Tuning a helical minibinder against a cytoplasmic protein from Oscillospiraceae

The starting design is an 82-residue minibinder that rests its first two helices against the target, a cytoplasmic protein from Oscillospiraceae.

Target sequence: MVDGKDISKNDLTSTLLETKPKNSPNPQKWLDKQGKISIDKQGVWSYTNDKGQTVKYPDGYPDFKGAGLVRQEVDIGKFKDYITDFKKADALAPNGPRNAVKNTWHHSQDGHTLQEVNKVIHKEFTHRGGMALKVMK

Starting binder sequence: ENYMRNFERHIKLFFKSGSVDIRYLIDSLEAAETDFGSTKFLRSLLRILKKLASGKMSVKTAEKKFNAAVKQARRDLAAANQ

Co-folded model of the target and the binder:
Amino acid sequence: MVDGKDISKNDLTSTLLETKPKNSPNPQKWLDKQGKISIDKQGVWSYTNDKGQTVKYPDGYPDFKGAGLVRQEVDIGKFKDYITDFKKADALAPNGPRNAVKNTWHHSQDGHTLQEVNKVIHKEFTHRGGMALKVMK
Amino acid sequence: ENYMRNFERHIKLFFKSGSVDIRYLIDSLEAAETDFGSTKFLRSLLRILKKLASGKMSVKTAEKKFNAAVKQARRDLAAANQ
Repeated sequence: MVDGKDISKNDLTSTLLETKPKNSPNPQKWLDKQGKISIDKQGVWSYTNDKGQTVKYPDGYPDFKGAGLVRQEVDIGKFKDYITDFKKADALAPNGPRNAVKNTWHHSQDGHTLQEVNKVIHKEFTHRGGMALKVMK
Repeated sequence: ENYMRNFERHIKLFFKSGSVDIRYLIDSLEAAETDFGSTKFLRSLLRILKKLASGKMSVKTAEKKFNAAVKQARRDLAAANQ
């Protein structure tokens, strides 16, 4: 039972791993690359990379906004496909189109909001995004 | 599956008419790789499009490799359903 403290590799029992957010980063590999993991009293997993950036997974999905990692977000309505959604988000985004050199659009789990996040961050903090959830319905 | 068919369609349109910005294709495929997980097919498409975008592969070679990648993905799917 690790309440808010950093989890070690020895803490990665089968019982603890059953509480891991589905599709979140592999805990062993995360710790191997000098990352940190903590789990709060409510069972919410947090992953911290070696640069000190922390993303929590409440309800099993990454909270990039709570981590301060979202430059902007835009409600585009029901998701269609990646190409259409990216174009619509770039057109409607309140701060103009995303910085395409550094950033991507994250399809949030709500099925209608795109969040501009750094490409490396988006890939590193693995998950199932809103487009994958749409297919699963 | 369904999301990859949409990518196939847009990439075919890119080769036919150049109507789709190659940067949208690449960035969208990378987002899909993150959201759905990486696959052999998705990685091959990214490699082809990135080489084309950087000038390291001709349009004709890229289209040929794209068509081959689609055929291989179809064969892999058929084999998995056996």

The binder's second helix makes most of the contact. Its Ser28, Ala31, Ala32, Asp35 and Phe36 gather around target Tyr82, its Tyr24 hydrogen-bonds to target Asp90, and its Asp27 forms salt bridges with target Arg98 and Lys119. From the first helix, Asn6, Phe7 and His10 meet the target stretch from Asp81 to Ile83. All structures, and the effect of every mutation, come from computation rather than measurement.

1. Does the S28A variant hold on to the target more tightly? Seemingly not; its predicted grip stays similar. Binder Ala28 lies against target Tyr82 just as serine does, which suggests that the hydroxyl adds little. Elsewhere, binder Phe7 loses contact with target Ile83. The starting design remains the running best.

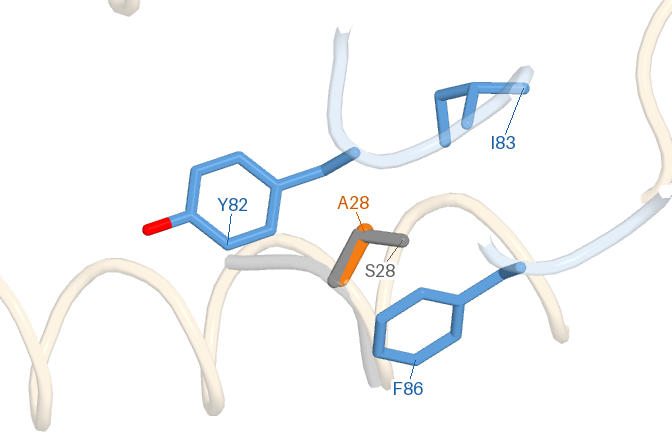
S28A beside target Tyr82, Ile83 and Phe86, with the old side chain in gray, the new one in orange and target residues in blue. The close-ups each come from a single predicted structure, whose polar contacts are dashed; only those that persist from model to model count as bonds in the text.

2. How does the T34V variant bind compared with the running best? It is predicted to bind more tightly. Binder Thr34 touches target His122, while valine reaches Lys123 as well, although binder Phe7 slips off target Ile83. Valine keeps threonine's branched shape but trades the hydroxyl for a methyl, which probably suits the histidine ring and the lysine's carbon chain. T34V is carried forward.

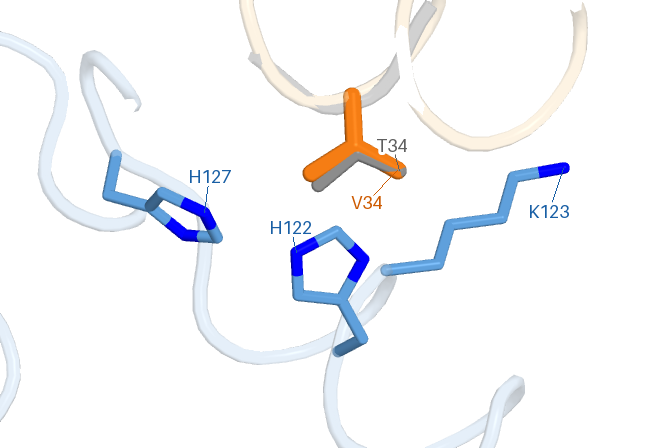
T34V with target His122, Lys123 and His127.

3. Does H10L leave binding better or worse than in the running best? Neither; modelled binding looks about equal. Binder His10 rests on target Ile83, whereas leucine only grazes it, and binder Asn6 loses contact with target Asp81. The more hydrophobic side chain finds no extra packing, and His10 stays.

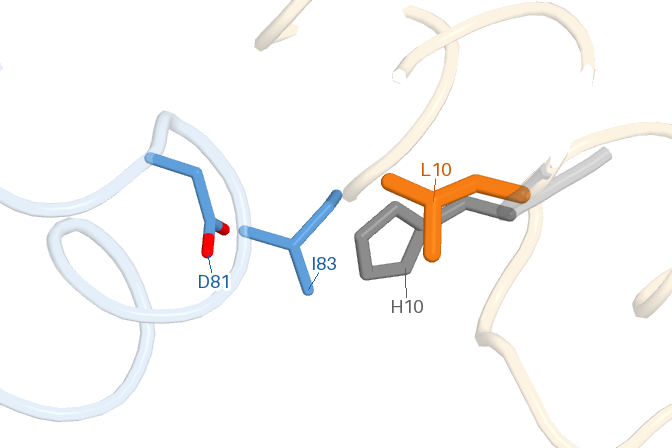
H10L with target Asp81 and Ile83.

4. Does L25M help, hurt or make no difference? It is neutral in the prediction. Binder Leu25 now only skims target Ile83, and the longer methionine settles against it. Binder Phe7 also regains that isoleucine, and binder His10 gains a hydrogen bond to target Asp81. These added contacts bring no clear benefit, so Leu25 stays.

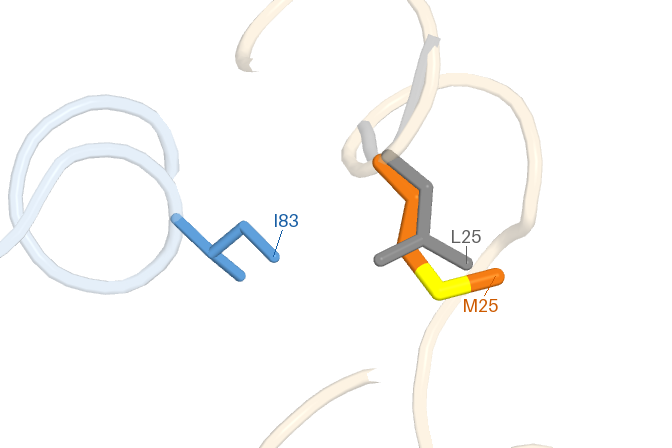
L25M with target Ile83.

5. Does binding drop in the N6D variant? No, predicted binding climbs. Binder residue 6 touches target Asp81 either way, and aspartate puts like charges close together, normally a cost. However, binder Arg9 now forms a salt bridge with target Asp81, and binder His10 hydrogen-bonds to it. The new aspartate may help position these neighbors, repaying the repulsion. N6D is carried forward.

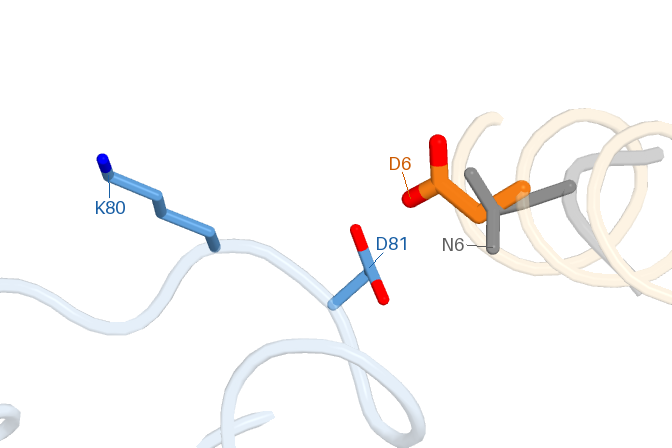
N6D with target Lys80 and Asp81.

6. Does the L25I variant grip the target more tightly? Seemingly not; its computed grip is much the same. Leucine and isoleucine at binder position 25 both lean on target Ile83, so the location of the branch appears to matter little. The running best is unchanged.

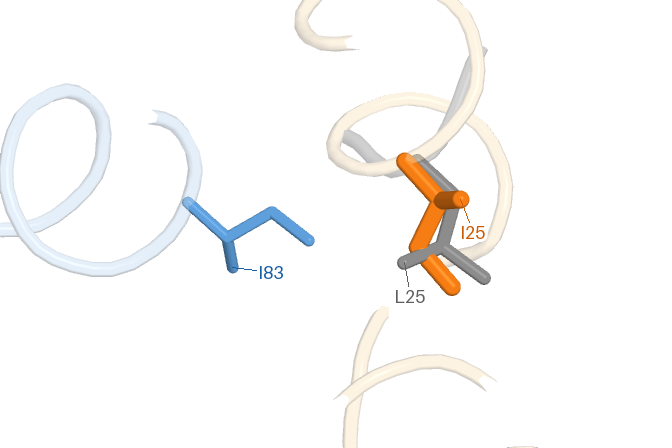
L25I with target Ile83.

7. How does the D35K variant compare with the running best? It is predicted to bind far more weakly. Binder Asp35 hydrogen-bonds to target Tyr82 and sits against Gly129. With lysine, the binder cannot be placed reliably, so there are no new contacts to read. A long, positive side chain probably fits poorly where a short, negative one is accommodated. Asp35 stays.

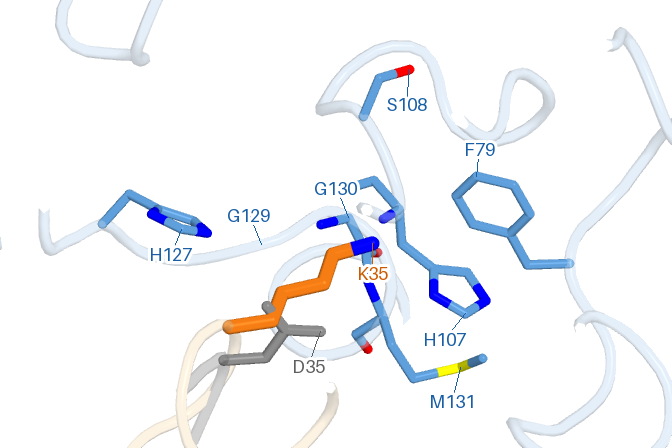
D35K laid onto the earlier design's pose, with nearby target residues including His107, His127, Gly129 and Met131.

8. Does D35E leave binding better or worse? Better, by prediction. Binder Glu35 keeps the hydrogen bond to target Tyr82 and adds others to the target backbone at Gly129, Gly130, Met131 and Ala132, while its own backbone bonds to target Asn23. The target's Gly130 begins a helical stretch, and the exposed NH groups at the start of a helix welcome negative charge. The extra methylene probably brings the carboxylate within their reach. D35E is carried forward.

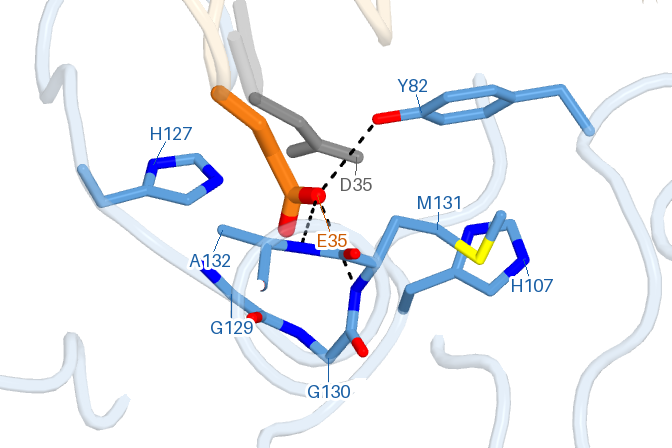
D35E with target Tyr82, His127 and the stretch from Gly129 to Ala132.

9. Is E35L helpful, harmful or neutral? It hurts predicted binding badly. The hydrogen bonds of binder Glu35 vanish, and leucine merely brushes target Asn23, Tyr82 and Arg128. A hydrocarbon side chain cannot accept bonds from the target backbone, which likely accounts for much of the loss. Glu35 stays.

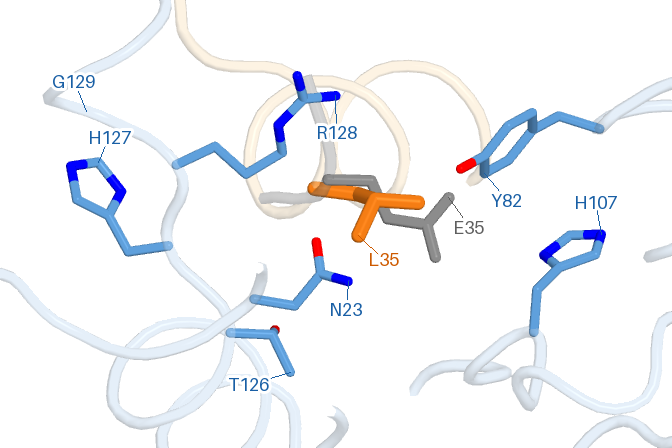
E35L with target residues including Asn23, Tyr82, Arg128 and Gly129.

10. Does binding fall in the S28G variant? No, it rises in the model. Binder Ser28 presses on target Tyr82, whereas glycine makes only glancing contact with Tyr82, Ile83 and Phe86. Binder Tyr24 gains contact with target Ile83, and binder Glu35 loses its bond to target Tyr82. Glycine usually costs a helix some stability, but since alanine is neutral here, removing the side chain entirely may let the surfaces fit more closely. S28G is carried forward.

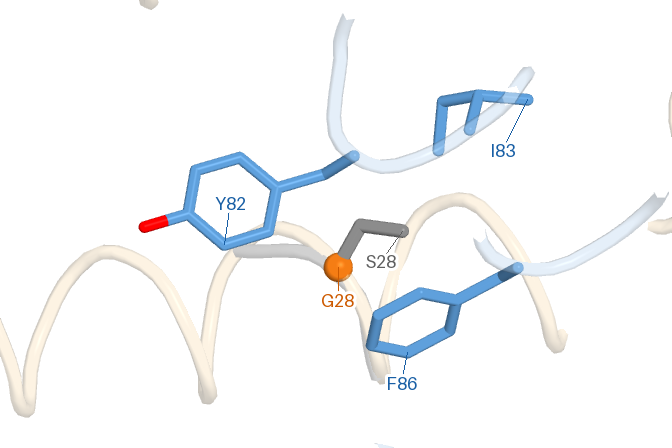
S28G with target Tyr82, Ile83 and Phe86.

11. Does the E35H variant hold the target more tightly? Seemingly not; its predicted grip loosens. Binder His35 hydrogen-bonds to target Tyr82, His106, His122 and His127, with a backbone bond to Arg128. Yet glutamate's bonds to the backbone of target Gly129, Met131 and Ala132 are gone, and binder Val34 loses a contact with target His127. The new bonds apparently cannot replace a carboxylate at the start of the target helix. Glu35 stays.

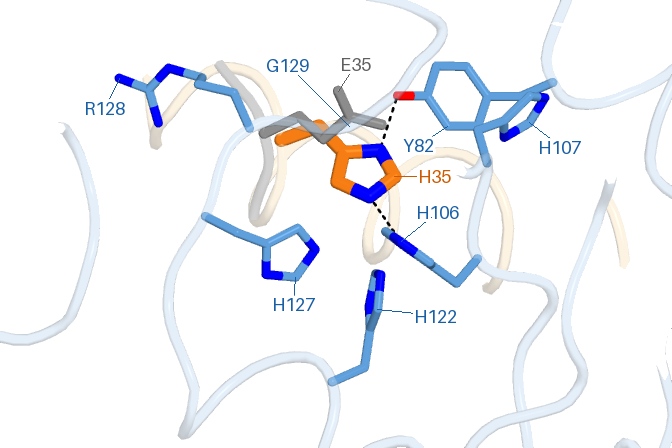
E35H with target residues including Tyr82, His106, His122 and His127.

12. How does the F7Y variant bind relative to the running best? It is expected to bind far more weakly. Either ring at binder position 7 lies on target Tyr82 and Ile83, and binder Glu35 even recovers its bond to target Tyr82, so the contacts do not explain the drop. One possibility is that the added hydroxyl is costly to bury. Phe7 stays.

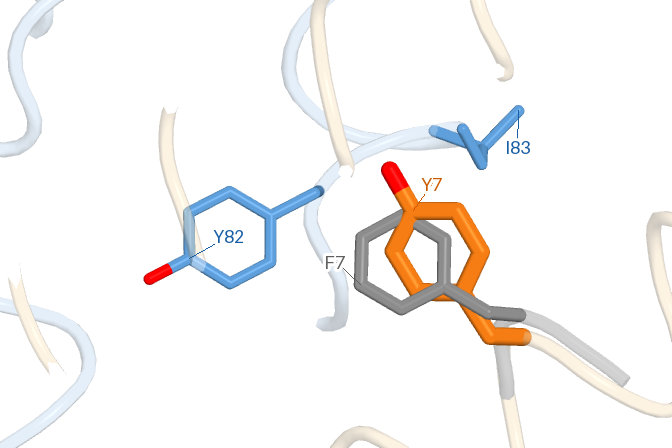
F7Y with target Tyr82 and Ile83.

13. Is binding better or worse with E35M? Worse, as computed. Binder Met35 lies along target His127, Arg128, Gly129 and Ala132 but makes none of glutamate's hydrogen bonds, and binder Val34 parts from target His127. Flexible methionine seems to fit better than branched leucine, without making up for the missing carboxylate. The running best is unchanged.

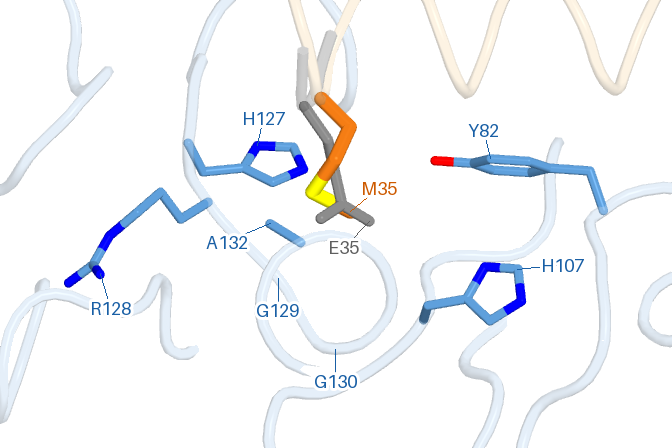
E35M with target residues including His127, Arg128, Gly129 and Ala132.

14. Does D27E help, hurt or change nothing? It hurts modelled binding. Both acids at binder position 27 form salt bridges with target Arg98 and Lys119. Farther along the helix, binder Val34 loses target His127 while binder Glu35 regains its bond to target Tyr82. The longer side chain may keep its partners only by nudging the helix out of place. Asp27 stays.

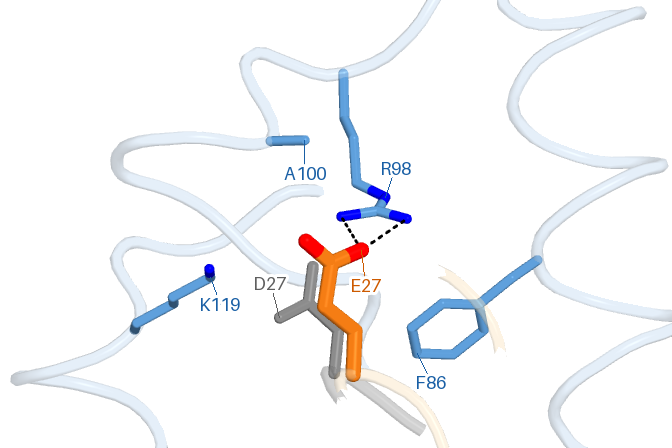
D27E with target Phe86, Arg98, Ala100 and Lys119.

15. Does binding drop in the L25F variant? No, it is predicted to hold steady. Binder Phe25 rests on target Ile83 as leucine does. With methionine and isoleucine also neutral, this position seems tolerant of different hydrophobic shapes. Leu25 stays.

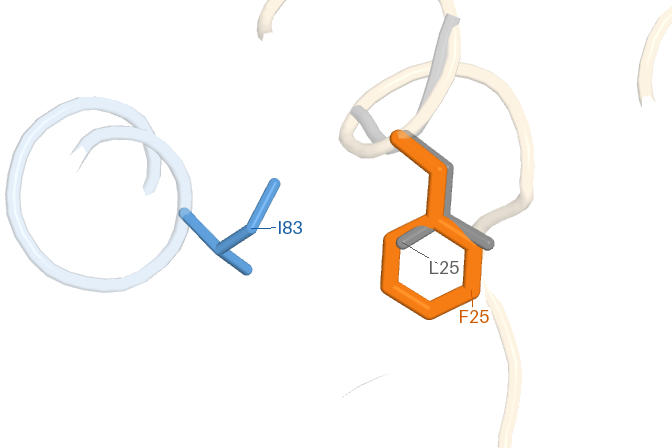
L25F with target Ile83.

16. Does H10L, made on the present running best, tighten the hold on the target? Seemingly not; the computed grip loosens. Binder Leu10 keeps contact with target Ile83 but gives up histidine's hydrogen bond to target Asp81. Binder Asp6 and Tyr24 also lose their packing against target Asp81 and Asp90, respectively. The same mutation is neutral in variant 3, before N6D brings in that hydrogen bond, so histidine probably has more to lose now. His10 stays.

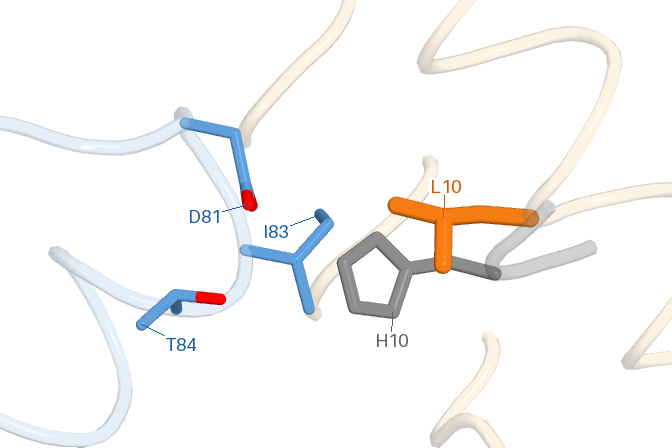
H10L with target Asp81, Ile83 and Thr84.

The best design overall is variant 10, which carries N6D/S28G/T34V/D35E. It is predicted to bind far better than the starting design, and its interface is modelled with confidence.

Final binder sequence: ENYMRDFERHIKLFFKSGSVDIRYLIDGLEAAEVEFGSTKFLRSLLRILKKLASGKMSVKTAEKKFNAAVKQARRDLAAANQ

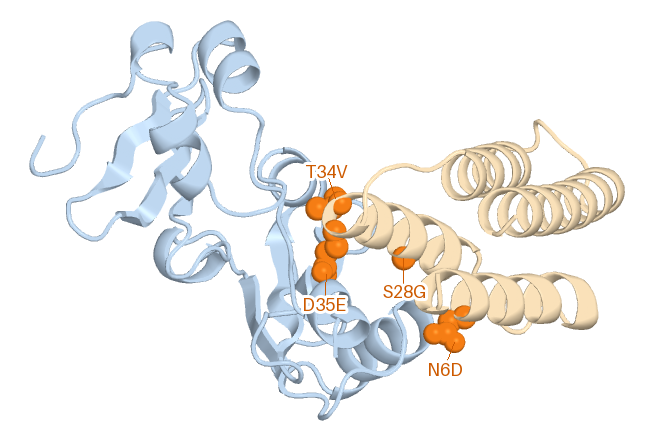
The final complex, with the target in pale blue, the binder in pale orange and the side chains changed by N6D/S28G/T34V/D35E as orange spheres.

Against this target, the predictions favor glutamate at binder position 35, where it reaches the target backbone from Gly129 to Ala132. Aspartate, histidine and methionine do less well there, and leucine and lysine bring large losses. At binder position 27 the preference in length reverses, with aspartate favored over glutamate for pairing with target Arg98 and Lys119. Around target Asp81, the favored arrangement is a polar group of binder Asp6, Arg9 and His10, in which the histidine should not give way to leucine.

Around target Tyr82 and Ile83, the predictions favor glycine at binder position 28 and phenylalanine at 7, where tyrosine is especially to be avoided. Valine is preferred to threonine at binder position 34, beside target His122 and Lys123, while binder position 25 accepts every hydrophobic side chain tried. Binder Tyr24, Ala31, Ala32 and Phe36 also carry the modelled interface, though no variant tests what else could serve in their place.